# Shaping a nanobody against CutA

The target is the divalent-cation tolerance protein CutA from Nitrososphaerota, and the binder is a nanobody (VHH).

Target sequence: MSKAKAVIVVSTFSTEESAAEIGKKLVEKGLCACVNFTKIRSIYSWKGRVEDQPEYIAFFKVAKGSAKALKEELARVHPYDVPEIVEIKMSDVSKPYLSWLVDAESAHRVAKKRDHPSKR

Starting nanobody: QVQLQESGGGSVQPGGSLTLSCAASGYTDSLKIMGWFRQAPGKENEGVAAIYSKNGYTTYADSVKGRFTISRDNAKDTVYLRMNSLKPEDTAIYYCASTDRVFHFPGRYDYWGQGTQVTVSS

The site on CutA includes a loop from His78 to Pro83, the helix end just before it, and strands bearing the aromatic Tyr44 and Trp46 and the acidic Glu51 and Glu55. Ser14, Thr15 and the following helix border it. The nanobody's CDR2 meets the helices and the loop, while CDR3 spans the loop and the strands.

Numbering runs sequentially along each chain, with no antibody scheme, and every mutation is in the binder. All structures and outcomes here are predictions, and none rests on a binding measurement.

## 1. p.Phe105Asn

Phe105 in CDR3 only grazes target Ser14 and Tyr80. With asparagine there, the mutant scores above the starting design and becomes the running best.

Asn105 lies against target Ser14 and Glu55. Its backbone hydrogen-bonds to Tyr44, Glu55 and Tyr80, and its side chain to the backbone of Pro54. A compact amide probably settles into this polar spot more easily than a phenyl ring.

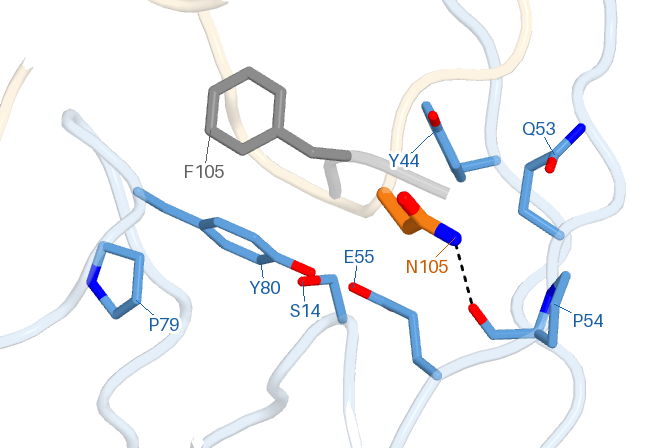
Close-up of p.Phe105Asn with target Ser14, Pro54 and Glu55, showing the old side chain in gray, the new one in orange and target residues in blue. The close-ups each come from a single predicted structure, whose polar contacts are dashed; the discussion ignores those that don't recur across predictions.

## 2. p.His104Asn

Binder His104 rests on target Tyr44 and Glu55 and hydrogen-bonds to the latter. Predicted affinity falls with the mutation.

Asn104 keeps the hydrogen bond and the Tyr44 contact but no longer packs against Glu55. The imidazole seems to supply useful surface as well as polarity.

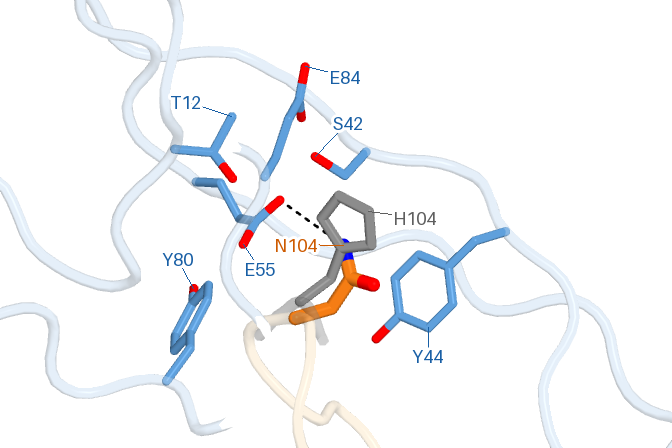
The p.His104Asn mutation beside target Tyr44 and Glu55.

## 3. p.Lys54Met

Lys54 in CDR2 hydrogen-bonds to the backbone of target Ala75, His78 and Tyr80, and leans on His78. The mutant scores far below the running best.

Methionine makes only glancing contact with the loop. It has similar reach but cannot donate hydrogen bonds, which suggests that the carbonyls at this helix end need lysine's ammonium group.

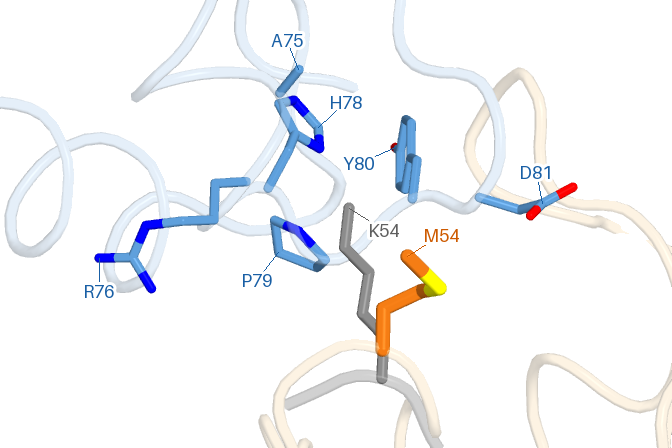
Target Ala75, His78 and Tyr80 around p.Lys54Met.

## 4. p.Asn55Phe

Binder Asn55 donates a hydrogen bond to the backbone of target Val77. The change to phenylalanine is computed to be unfavorable.

The ring packs against Val77, and binder Tyr57 gains contact with target Ile22. The added nonpolar contact apparently fails to repay the lost hydrogen bond.

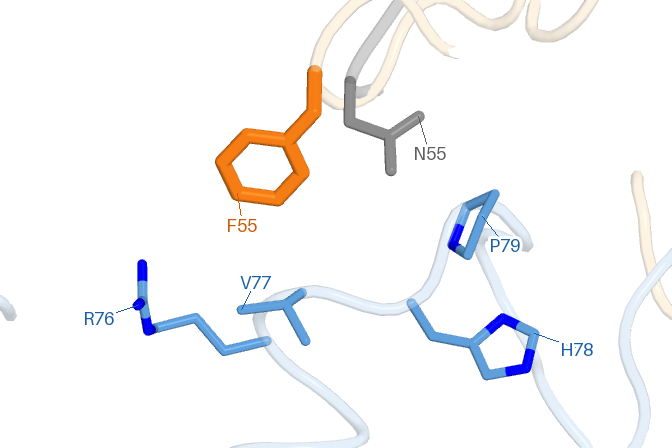
A view of p.Asn55Phe with target Val77 and His78.

## 5. p.Arg108Gln

Arg108 in CDR3 forms a salt bridge with target Glu51, hydrogen-bonds to the Trp46 backbone and lies against the like-charged Arg49. By the model, the mutant is less likely to bind.

Gln108 hydrogen-bonds to target Tyr44 and Glu51 and touches Gln53, while several contacts elsewhere rearrange. The salt bridge may be worth more than relief from the nearby positive charge.

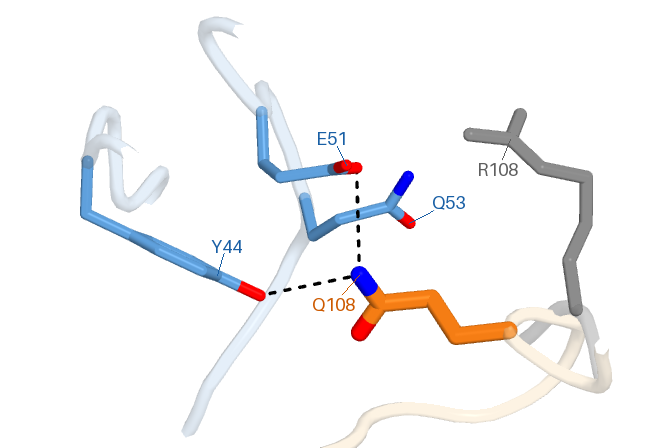
Target Tyr44, Glu51 and Gln53 with p.Arg108Gln, the old binder overlaid on the new pose.

## 6. p.Tyr52Leu

Tyr52 in CDR2 covers target Pro79 and Tyr80 and hydrogen-bonds to Ser14. With leucine, the modelled interface deteriorates sharply.

Leu52 retains only the Pro79 contact. The pose shifts, and binder Tyr57 loses its packing against target Ser18 and Pro79, so the tyrosine at 52 likely helps seat CDR2 as a whole.

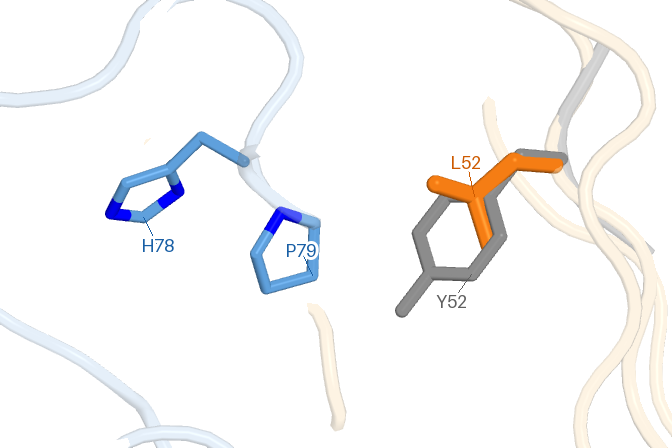
The p.Tyr52Leu mutation near target His78 and Pro79, with the old binder superposed on the new pose.

## 7. p.Asn105Thr

Binder Asn105 sits against target Ser14 and Glu55, its side chain bonded to the Pro54 backbone. The threonine mutant scores below the running best.

Thr105 preserves the hydrogen bonds made by its own backbone and touches target Gln53, but its side chain bonds to Tyr80 instead of Pro54. Asparagine's longer reach may suit the site better.

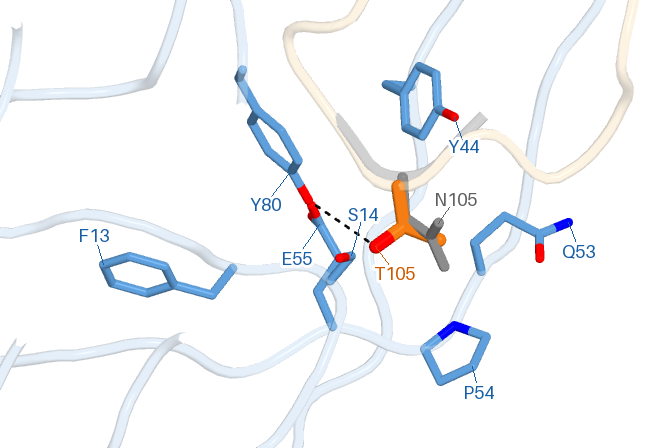
Close-up of p.Asn105Thr among target Gln53, Pro54, Glu55 and Tyr80.

## 8. p.Pro106Leu

Pro106 in CDR3 has only marginal contact with target Tyr44 and Gln53. Predicted affinity is essentially unchanged by leucine, and proline stays.

Leu106 reaches target Ser14, while binder Tyr52 loses its hydrogen bond to that residue. These and other gains and losses plausibly cancel.

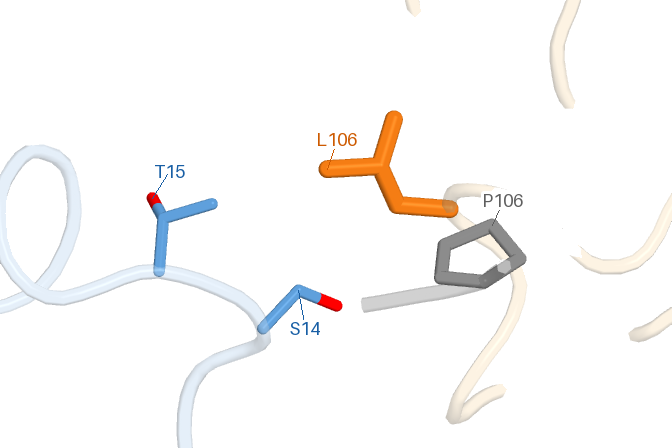
Target Ser14 and Thr15 beside p.Pro106Leu, the old binder overlaid on the new pose.

## 9. p.Val102Thr

Val102 in CDR3 touches target Tyr80 and hydrogen-bonds through its backbone to Asp81 and Val82. This mutation is computed to be unfavorable.

Thr102 keeps those contacts and adds hydrogen bonds to Asp81, so the contacts do not explain the result. The cost of stripping water from the hydroxyl is one possibility.

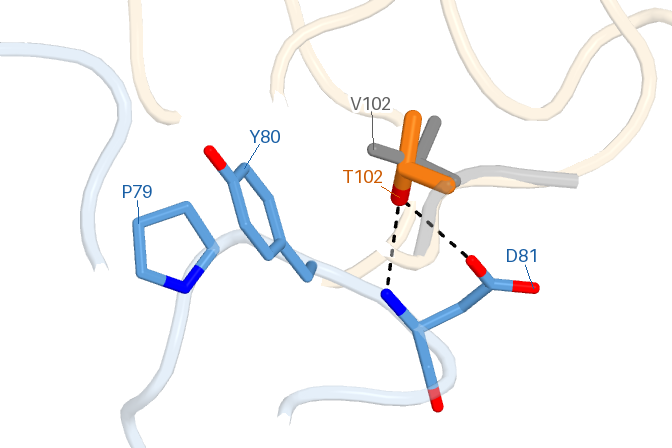
A view of p.Val102Thr with target Tyr80 and Asp81.

## 10. p.Asn105Arg

The backbone of binder Asn105 hydrogen-bonds to target Tyr44, Glu55 and Tyr80. Predicted affinity falls steeply with arginine in its place.

Arg105 contacts Tyr44 and forms a salt bridge with Glu55, but the backbone bonds vanish, as does the bond from binder His104 to Glu55. The long side chain probably crowds out the polar network.

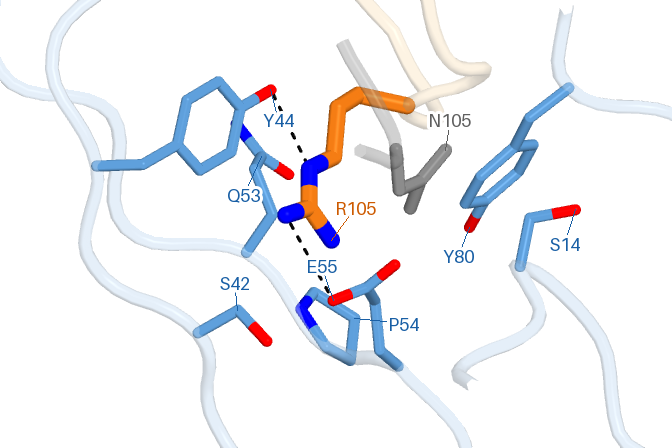
Target Tyr44, Glu55 and Tyr80 around p.Asn105Arg.

## 11. p.Tyr52Asp

Binder Tyr52 spans target Ser14, Pro79 and Tyr80. The aspartate mutant is far less likely to bind, by the model.

It cannot be placed reliably on the target, so its contacts are unknown. A short, charged side chain is presumably a poor substitute for the ring's broad surface.

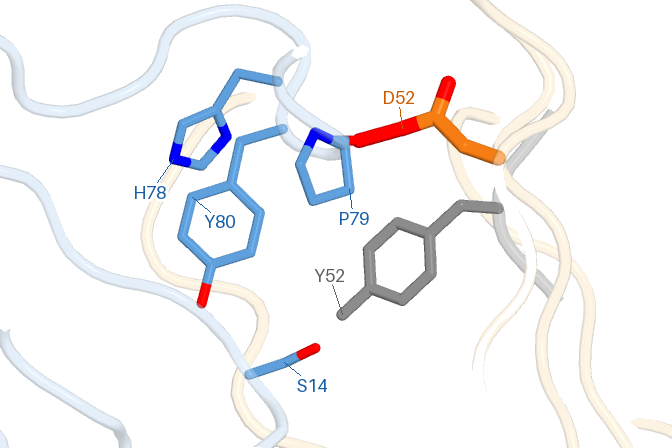
Close-up of p.Tyr52Asp with target Ser14, Pro79 and Tyr80.

## 12. p.Arg101Ile

Arg101 in CDR3 lies against target Trp46. With isoleucine, the design scores far below the running best.

The predicted arrangement is too uncertain for contacts to offer an explanation. A nonpolar side chain that branches next to the backbone might disturb the shape of CDR3.

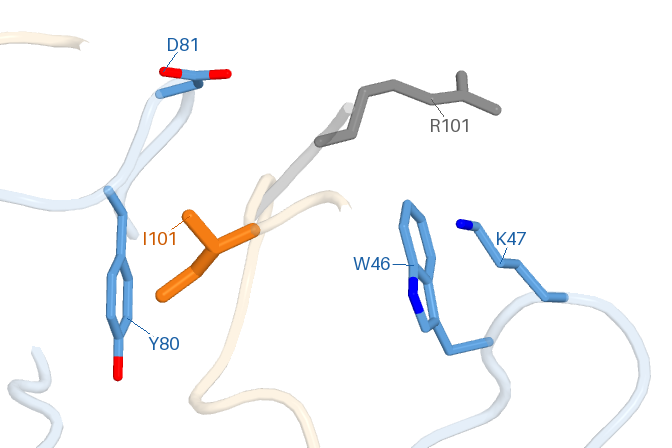
The p.Arg101Ile mutation with target Trp46 and Lys47.

## 13. p.Lys54Tyr

Binder Lys54 engages the backbone carbonyls of target Ala75, His78 and Tyr80. Tyrosine here is computed to be strongly unfavorable.

Tyr54 merely brushes the helix end and loop, making none of those hydrogen bonds. As with methionine, the likely problem is the missing charged donor.

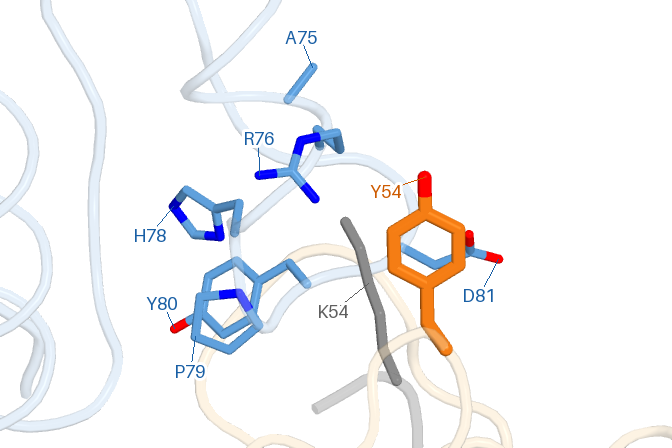
A view of p.Lys54Tyr near target Ala75, His78 and Tyr80.

## 14. p.Gly107His

Gly107 in CDR3 is only just in contact with target Tyr44, Glu51 and Gln53. The modelled interface deteriorates when histidine replaces it.

His107 packs against target Pro54, but binder Val102 loses its Tyr80 contact and its hydrogen bond to Asp81. Glycine may allow a loop shape that a bulky residue disturbs.

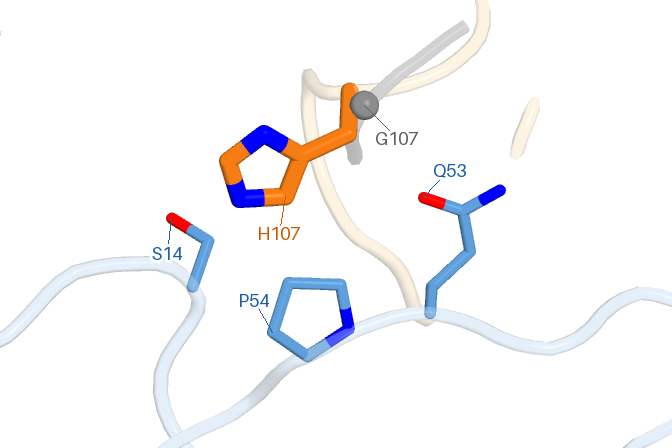
Target Ser14, Gln53 and Pro54 with p.Gly107His, the old binder superposed on the new pose.

## 15. p.Arg101Gln

In the running best, binder Arg101 rests on target Trp46 and has no salt bridge. Predicted affinity rises with glutamine, which is carried forward alongside Asn105.

Gln101 keeps the Trp46 contact. Among mixed changes elsewhere, binder Lys32 gains a salt bridge with target Asp81. The contacts give no clear cause, though a flexible, neutral side chain may keep the packing while shedding an unneeded charge near target Lys47.

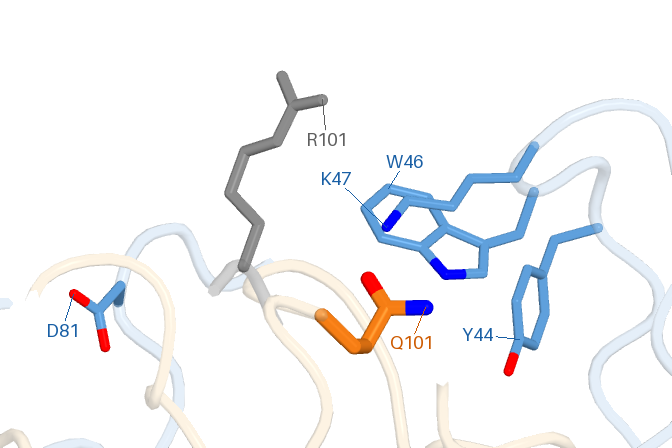
Close-up of p.Arg101Gln with target Trp46, Lys47 and Asp81.

## 16. p.Asn105His

Binder Asn105 still hydrogen-bonds to target Tyr44, Pro54, Glu55 and Tyr80. The histidine mutant scores far below the new running best.

His105 contacts Tyr44 and hydrogen-bonds to Glu55, but the rest of the network is gone. Phenylalanine and arginine also lack that network, which points to a size limit here.

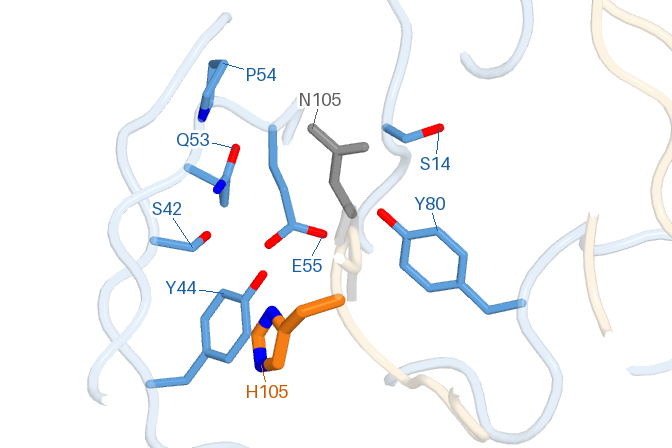
Target Tyr44, Pro54, Glu55 and Tyr80 around p.Asn105His.

## 17. p.Val102Arg

Binder Val102 now lies against target Asp81 and Val82, pairing backbone to backbone with both. The modelled interface improves with arginine, and this mutant becomes the running best.

Arg102 preserves those contacts and adds a salt bridge with Asp81, while binder Tyr57 regains a hydrogen bond to target Glu21. A full positive charge probably complements Asp81 better than threonine's hydroxyl does.

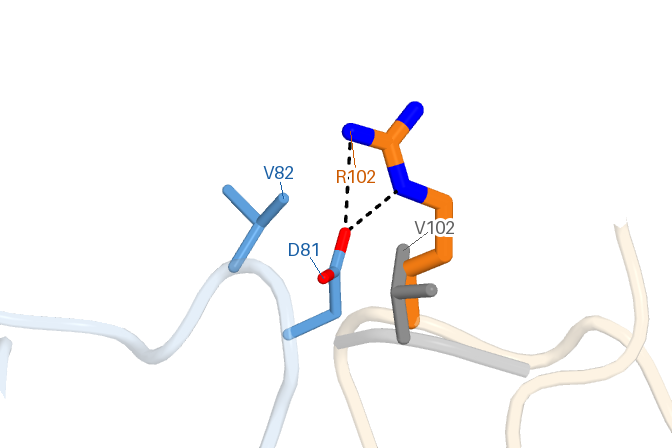
The p.Val102Arg mutation beside target Asp81 and Val82.

## 18. p.Gln101Tyr

Binder Gln101 packs against target Trp46. On mutation to tyrosine, predicted affinity falls sharply.

Tyr101 touches both Tyr44 and Trp46 of the target, but binder Phe103 loses its contact with Trp46. The new ring may compete with its neighbor for the same surface.

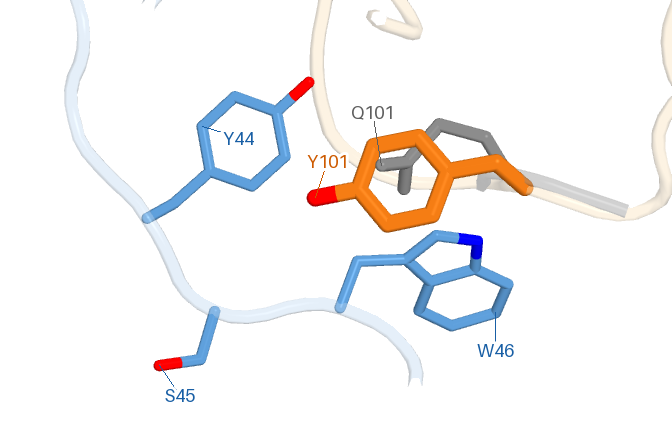
A view of p.Gln101Tyr with target Tyr44 and Trp46.

## The best design

The overall best is p.Arg101Gln + p.Val102Arg + p.Phe105Asn, with every change in CDR3. It scores far above the starting design, and its interface is predicted with confidence.

Final nanobody: QVQLQESGGGSVQPGGSLTLSCAASGYTDSLKIMGWFRQAPGKENEGVAAIYSKNGYTTYADSVKGRFTISRDNAKDTVYLRMNSLKPEDTAIYYCASTDQRFHNPGRYDYWGQGTQVTVSS

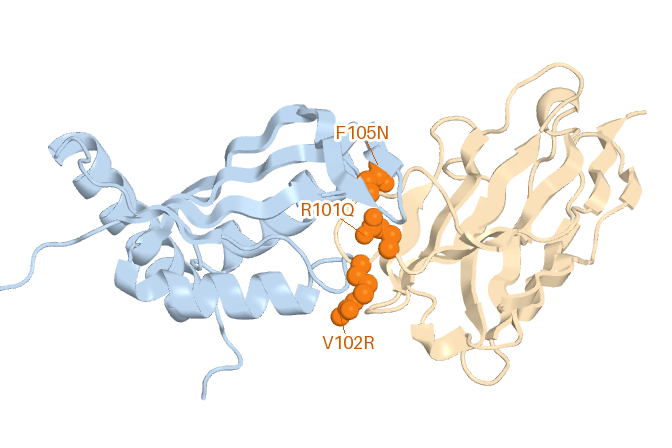
The whole final complex, with the target in pale blue, the binder in pale orange and the side chains that differ from the start as orange spheres.

## What CutA wants from a binder

In CDR2, the predictions favor tyrosine at 52 to cover target Pro79 and Tyr80, and lysine at 54 to bond with the carbonyls around the helix end. Every replacement tried at these positions carries a large predicted cost. Asparagine at 55, another donor to the target backbone, is preferred over phenylalanine.

In CDR3, they favor flexible, neutral glutamine at 101 against target Trp46, leaving room for binder Phe103. Arginines at 102 and 108 pair with target Asp81 and Glu51, respectively. Histidine at 104 and compact asparagine at 105 serve the polar patch around target Tyr44 and Glu55. Position 106 tolerates leucine, while 107 does better as glycine than as histidine.

The predictions argue against bulk at 105, isoleucine or tyrosine at 101, threonine at 102, and trading hydrogen bonds to the target backbone for nonpolar contact. Even a new salt bridge is computed to be a poor bargain when an existing hydrogen-bond network is lost with it.